# Reading mutations in a minibinder against a phage protein

The target is a phage protein from Enterobacteriaceae.

Target sequence: MNKLLSLELQKDILDALLVFHPHRMTADQYFDCFGDCDEFQMLANVDALIGQGLIDDTAIHVCDGEKFISLGS

Starting minibinder: MEAFEIIRKMIEEVFPSFREIKAEPGLSEEEKIRAIYFILKRLREELAEFRNSLTKEEVDELLEEARELARDSTSRLDMIFAWYLHRILRSLQ

Folding the sequences together gives this model.
């Protein structure tokens, strides 16, 4: 668990949302920022930001037990 | 041809299905997301036999092509599609 959580990554996610605000990040912009990040690490840190109330809970969508990231406004 | 070209063709073939799902007027957003999930789950299953068949450079090229095919899109559906496709391609390394 500790290996997935990164305060630096959480800051980078928040910074990216601020840069693109009020627009939703495009898929291209997301991959420019986070395409090299491990997907499980991204999910863990986005989930942590949701739990802290810092980003909207719509940033993670769940379908059939699979989680998807959709960073937006 | 080689695993790379086979995989590239399989990836390209899901985009028409994705476009049809996006355009379907009779589905809610949630129903569209479920349909997108299932076409990509099937792709993942079909690609399983190609695990370890590609170099890192070939996987990176497929990822770049997938980004290019999804370039024009800002919707939640586009982001979800691109996210899961990216996960699938990363798993080929």
């Amino acid at each position: 668990m500790n290996k997935l959580l990164s305060l630096e990554l959480q800051k980078d996610i928040l910074d990216a949302l601020l840069v693109f605000h009020p627009h939703r990040m495009t898929a291209d912009q997301y991959f420019d920022c986070f395409g090299d990040c491990d997907e499980f690490q991204m999910l863990a840190n986005v989930d942590a930001l949701i739990g802290q109330g810092l980003i909207d809970d719509t940033a993670i969508h769940v379908c059939d037990g699979e989680k998807f990231i959709s960073l937006g406004s | 041809m080689e695993a790379f070209e086979i995989i590239r063709k399989m990836i390209e073939e899901v985009f028409p299905s994705f476009r049809e799902i996006k355009a379907e007027p009779g589905l809610s957003e949630e129903e569209k997301i479920r349909a997108i999930y299932f076409i990509l789950k099937r792709l993942r299953e079909e690609l399983a036999e190609f695990r370890n068949s590609l170099t890192k450079e070939e996987v990176d090229e497929l990822l770049e092509e997938a980004r290019e095919l999804a370039r024009d899109s800002t919707s939640r559906l586009d982001m979800i599609f691109a996210w899961y496709l990216h996960r699938i391609l990363r798993s080929l390394q």

Every structure and binding outcome here comes from prediction, and none from measurement.

## T74→A

Q: The starting design has no reliable pose, so its loop residue T74 has no contacts we can trust. How would binding shift with T74→A?

A: It would probably strengthen. A74 rests against target T26, perhaps because a smaller side chain lets the loop sit closer. This candidate becomes the best design so far.

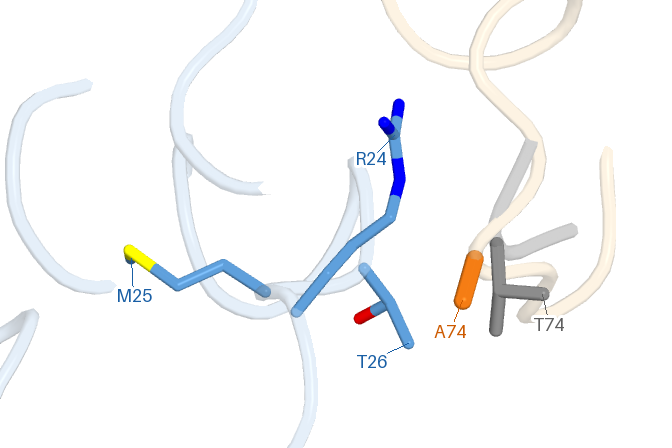
Binder T74→A beside target R24, M25 and T26, with the old side chain gray, the new one orange and target residues blue. Throughout, dashed lines are the polar contacts of just the one model drawn; the text counts only contacts that most of the models share.

## R44→E

Q: R44, in the binder's helix 2, forms a salt bridge with target E66. Should we expect R44→E to boost binding?

A: No, expect little change. The glutamate finds no lasting partner, and binder W83 leaves target F31. The salt bridge seems dispensable in this design, but the mutation is not kept.

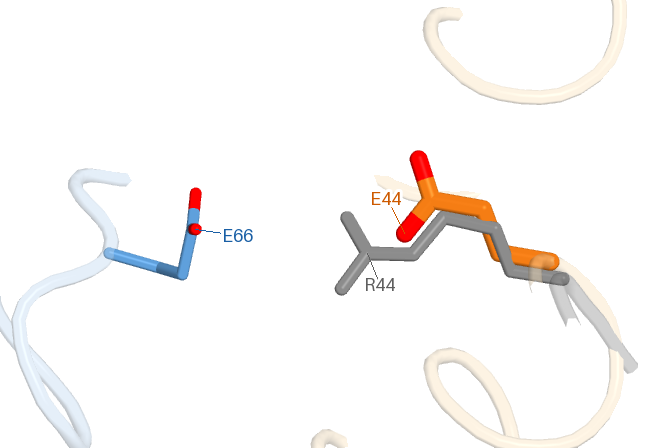
Binder R44→E near target E66.

## R76→P and Y84→M

Q: In binder helix 4, R76 hydrogen-bonds to target H61 and Y84 lies against target F68. How do R76→P and Y84→M look together?

A: Promising: predicted binding improves, and both are kept. P76 grazes target S70, while M84 still meets F68. Binder Y37 gains a hydrogen bond to target E66, and binder F38 and K41 engage target D64, though binder W83 loses target L43. Proline may suit the start of this helix, but neither mutation can be credited alone.

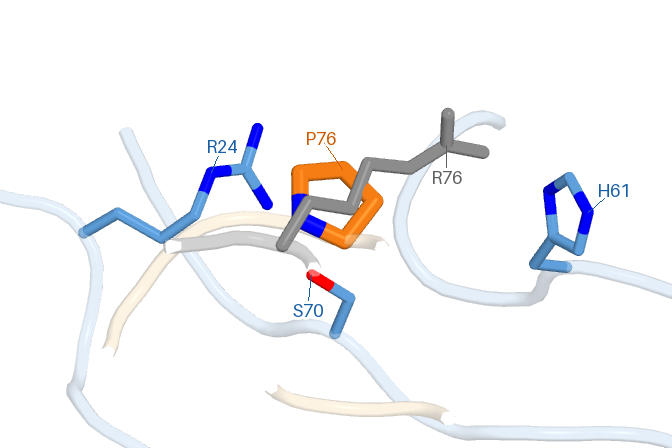
Binder R76→P with target R24, H61 and S70.

## A66→F

Q: A66, in binder helix 3, makes no lasting contact with the target. What would A66→F do to binding?

A: It would probably not shift. The ring finds no partner either, and binder F38 slips off target D64. Extra hydrophobic bulk seems to offer little where it misses the target, and A66 stays.

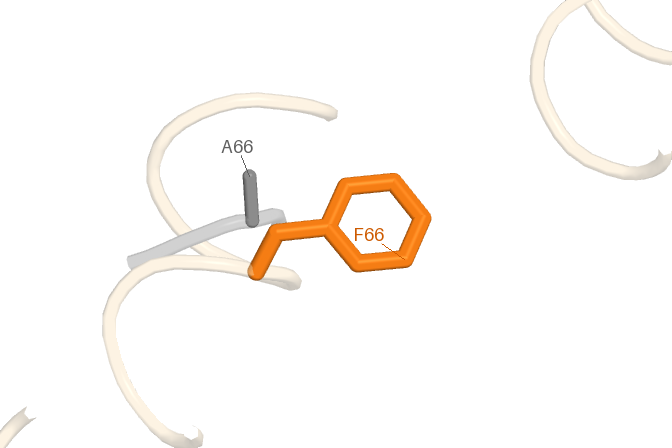
Binder A66→F, with no target residue near enough to draw.

## Y37→N

Q: Y37, in binder helix 2, lies across target C63, D64, E66 and F68 and hydrogen-bonds to E66. Should we expect a boost from Y37→N?

A: No, expect a decline. N37 reaches only F68. Binder I33 and R34 pick up target C63, but the salt bridges from binder K41 and R44 disappear. Asparagine is probably too short to replace the broad ring and its hydroxyl, so Y37 stays.

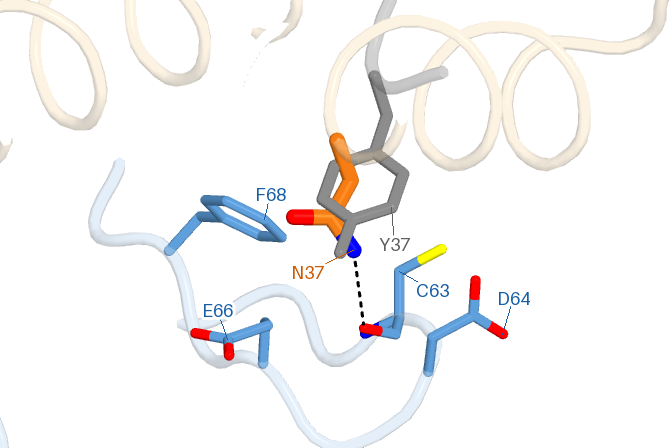
Binder Y37→N with target C63, D64, E66 and F68.

## R71→E

Q: The binder's loop residue R71 makes a salt bridge with target D28. How does R71→E look for binding?

A: Unremarkable, with predicted binding about the same. E71 has no stable contact, but binder D72 now hydrogen-bonds to target T26 and the D28 backbone, which may offset the loss. The mutation is dropped.

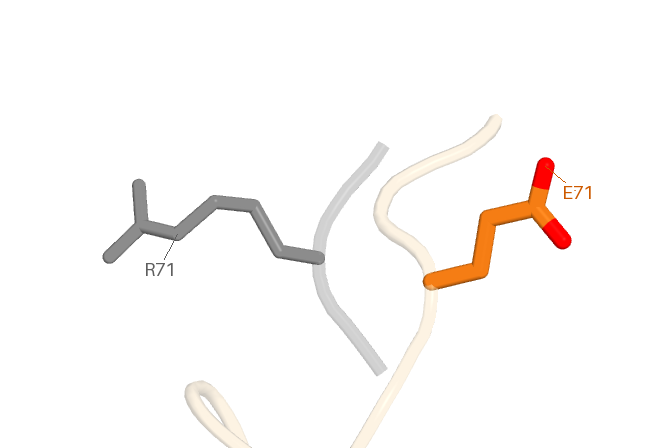
Binder R71→E, with the old binder laid onto the new pose and no target residue near enough to draw.

## R67→L and S73→K

Q: R67, in binder helix 3, forms salt bridges with target D28 and D32, while binder loop residue S73 hydrogen-bonds to target A27, backbone to backbone. How would binding respond to R67→L with S73→K?

A: It would probably hold level. L67 settles against target F31, possibly trading charge pairing for hydrophobic contact. K73 retains the backbone bond, which needs no particular side chain. Neither is kept.

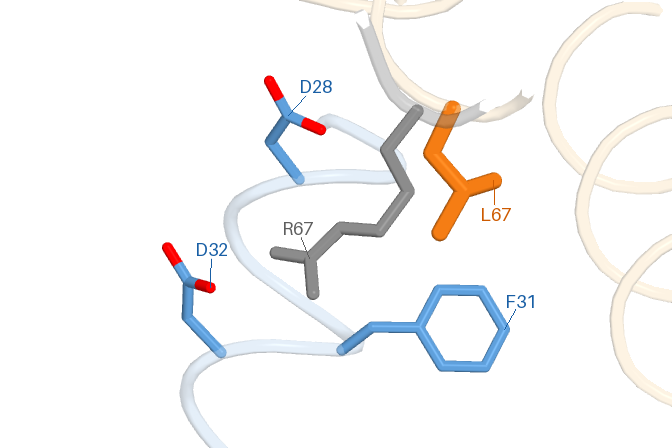
Binder R67→L with target D28, F31 and D32.

## R44→K

Q: Binder R44 still pairs with target E66. Should we expect R44→K to help?

A: No, a decline is likely, and R44 stays. K44 only brushes E66. Binder I33 and F38 lose target H61 and D64, although binder Y37 gains a hydrogen bond to D64. Since glutamate was tolerated here in an earlier design, the lost salt bridge alone is an unconvincing explanation.

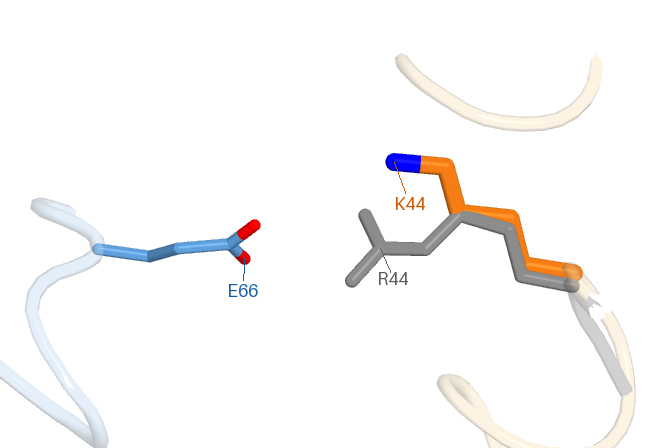
Binder R44→K near target E66.

## A66→F and D72→G

Q: Neither A66 in binder helix 3 nor D72 in the following loop holds a steady target contact. How does A66→F look alongside D72→G?

A: Unremarkable: predicted binding hardly moves. F66 again finds nothing, G72 just grazes target T26, and binder F38 leaves target D64. Neither side chain appears to matter much here, and the pair is set aside.

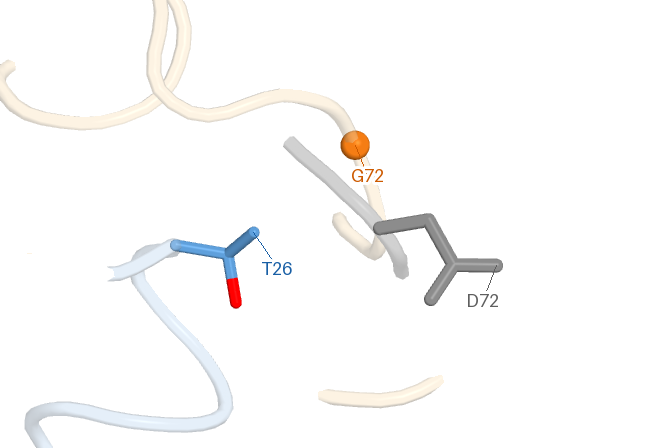
Binder D72→G near target T26.

## I33→N, S73→W and M84→Y

Q: Binder I33, in helix 2, touches target H61; binder S73 bonds to the backbone of target A27; binder M84, in helix 4, meets target F68. How would binding shift with I33→N, S73→W and M84→Y?

A: It would probably strengthen, and all three carry forward. Each position keeps its partner. Binder A74 gains a backbone hydrogen bond to target R24, and binder P76 leans on R24 too. Binder Y37 switches its hydrogen bond from target E66 to D64, which binder F38 and K41 release. Better seating of the loop may explain the gain, though no single mutation can claim it.

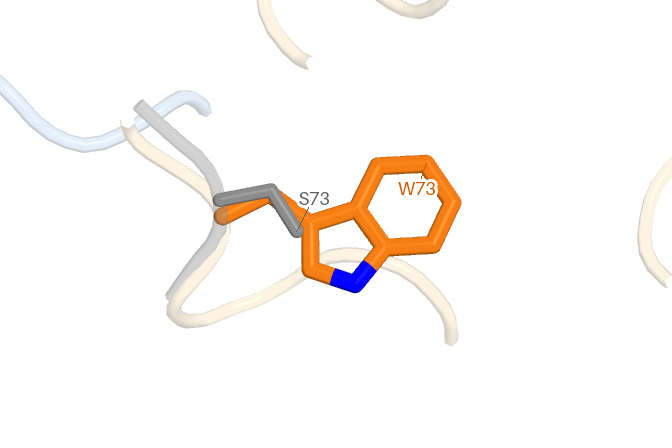
Binder S73→W, with no target residue near enough to draw.

## I6→E and Y37→V

Q: Binder I6, in helix 1, has no lasting target contact, while binder Y37 covers target C63, D64, E66 and F68 and hydrogen-bonds to D64. Should we expect a boost from I6→E with Y37→V?

A: No, expect a steep decline, and both are discarded. E6 makes no stable contact, and V37 retains only C63. The binder's contacts with target H61 and R24 also fall away. Given the asparagine result, losing tyrosine is the likelier cause, though I6→E could contribute by disturbing the binder's fold.

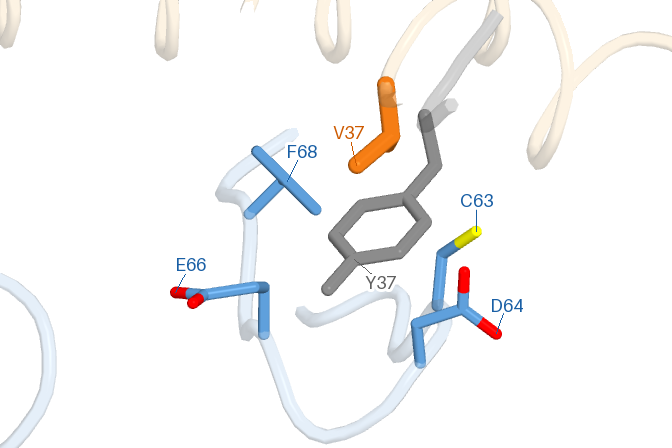
Binder Y37→V with target C63, D64, E66 and F68.

## W83→T

Q: W83, in binder helix 4, contacts target Y30, E39, L43, F68 and I69 and hydrogen-bonds to Y30. How does W83→T look?

A: Promising: predicted binding improves, making this the best design so far. T83 hydrogen-bonds to the backbone of target I69. Binder A82 reaches target F31, binder R87 bonds to the backbone of target K67, and binder Y37 regains its bond to target E66. For all its contacts, tryptophan may have kept the helix from settling closely.

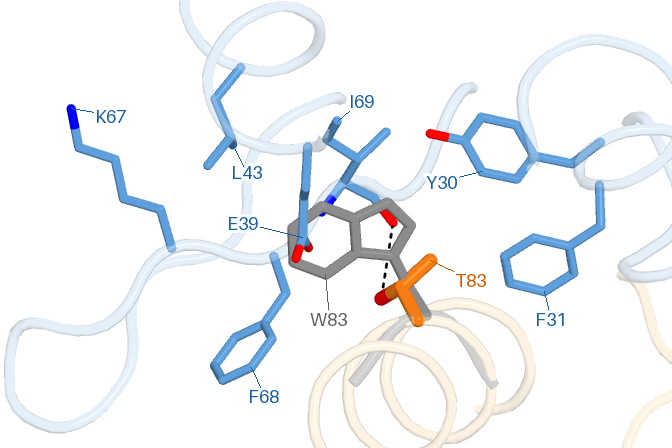
Binder W83→T with target Y30, F31, E39, L43, K67, F68 and I69.

## Y37→W

Q: Binder Y37 now hydrogen-bonds to both target D64 and E66 while still covering C63 and F68. What would Y37→W do to binding?

A: It would likely weaken sharply, so Y37 stays. W37 touches the same residues but makes neither hydrogen bond. Binder P76 loses its backbone bond to target S70, and binder R87 leaves target F68. With smaller and larger replacements both faring badly, this site seems to favor tyrosine's particular shape and hydroxyl.

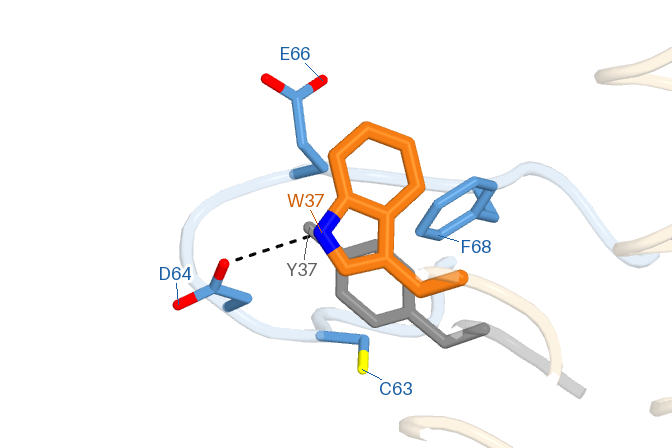
Binder Y37→W with target C63, D64, E66 and F68.

## R90→K

Q: R90, in binder helix 4, bonds to the backbone of target G35 and forms a salt bridge with target D36. Should we expect R90→K to boost binding?

A: No, expect about the same. K90 only skims G35, and binder P76 loses its bond to target S70. These contacts near the helix end may be too exposed to water to contribute much. R90 is retained.

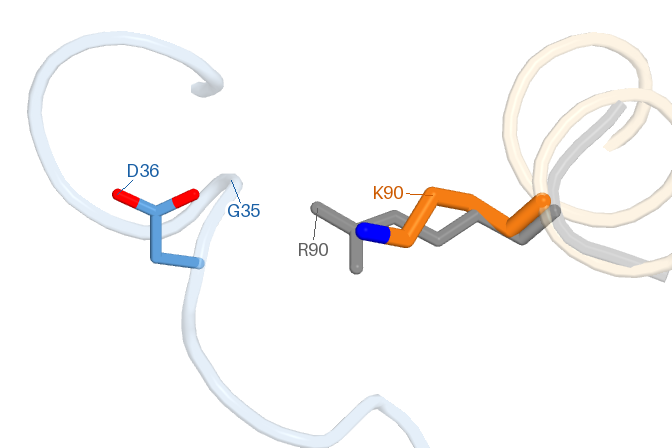
Binder R90→K with target G35 and D36.

## A70→M

Q: A70, in binder helix 3, makes only glancing contact with target A27. How does A70→M look?

A: Promising: binding is predicted to improve, and M70 is kept. It still only grazes A27, so its own contacts do not explain the gain. Binder R71 gains a backbone hydrogen bond with target D28, and binder H86 reaches target G35, suggesting an indirect adjustment of the fit.

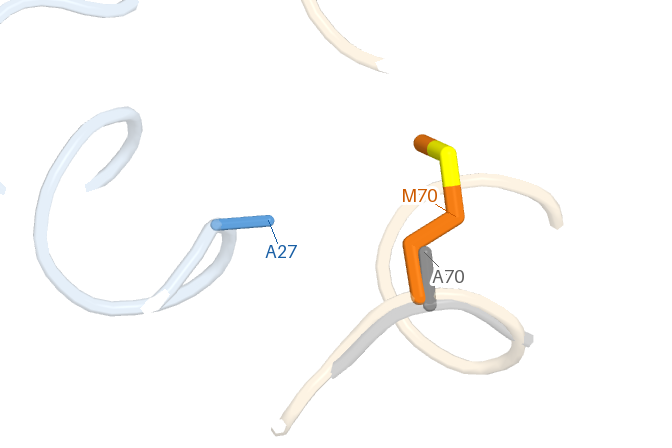
Binder A70→M near target A27.

## H86→L

Q: H86, in binder helix 4, rests against target F31 and G35. How would binding shift with H86→L?

A: It would likely weaken, so H86 stays. L86 holds F31 but loses G35, while binder R71 releases target D28 and binder T83 loses its bond to target I69. Histidine's flat, polar ring may suit this spot between an aromatic side chain and a loop better than branched leucine does.

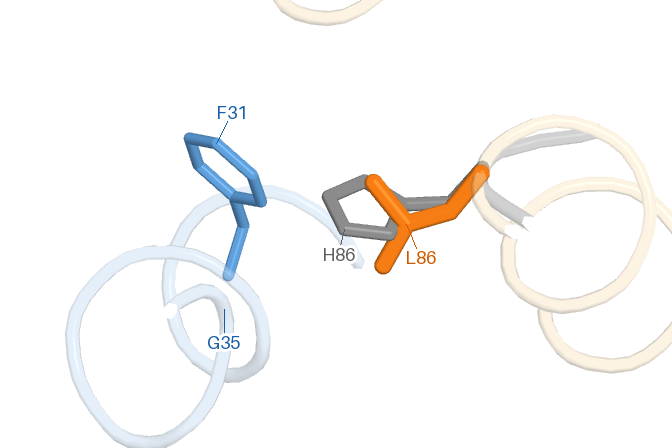
Binder H86→L with target F31 and G35.

## The resulting design

The best design overall is the A70→M candidate, which also carries I33→N, S73→W, T74→A, R76→P and W83→T, with Y84 restored. Its modelled interface is confident, and its predicted binding is far better than at the start.

Final sequence: MEAFEIIRKMIEEVFPSFREIKAEPGLSEEEKNRAIYFILKRLREELAEFRNSLTKEEVDELLEEARELMRDWASPLDMIFATYLHRILRSLQ

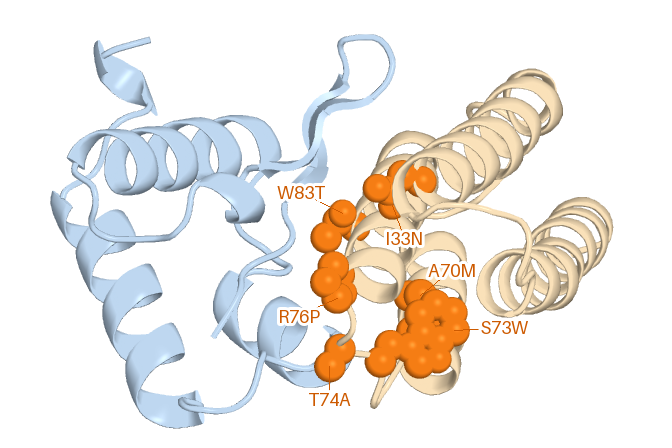
The final complex, with the target pale blue, the binder pale orange and side chains that differ from the start as orange spheres.

## What this target wants

The predictions favor tyrosine at binder position 37, covering target C63, D64, E66 and F68 and hydrogen-bonding to an acidic side chain there.

Along binder helix 4, they favor small, polar T83 against the backbone of target I69, and H86 against target F31 and G35. Binder M79, I80, A82 and Y84 supply hydrophobic contact around target Y30, F31 and F68, while binder R87 pairs with target E39 and E66.

The binder's stretch from R71 to P76 holds target R24, T26, A27 and D28 largely through backbone bonds, favoring small A74 with M70 just upstream. Binder R44 and R67 meet target acids, though some candidates lose those salt bridges at little predicted cost.

The predictions argue against asparagine, tryptophan and probably valine at binder position 37, lysine at 44, tryptophan at 83 and leucine at 86. Added bulk at binder position 66 brings no expected gain.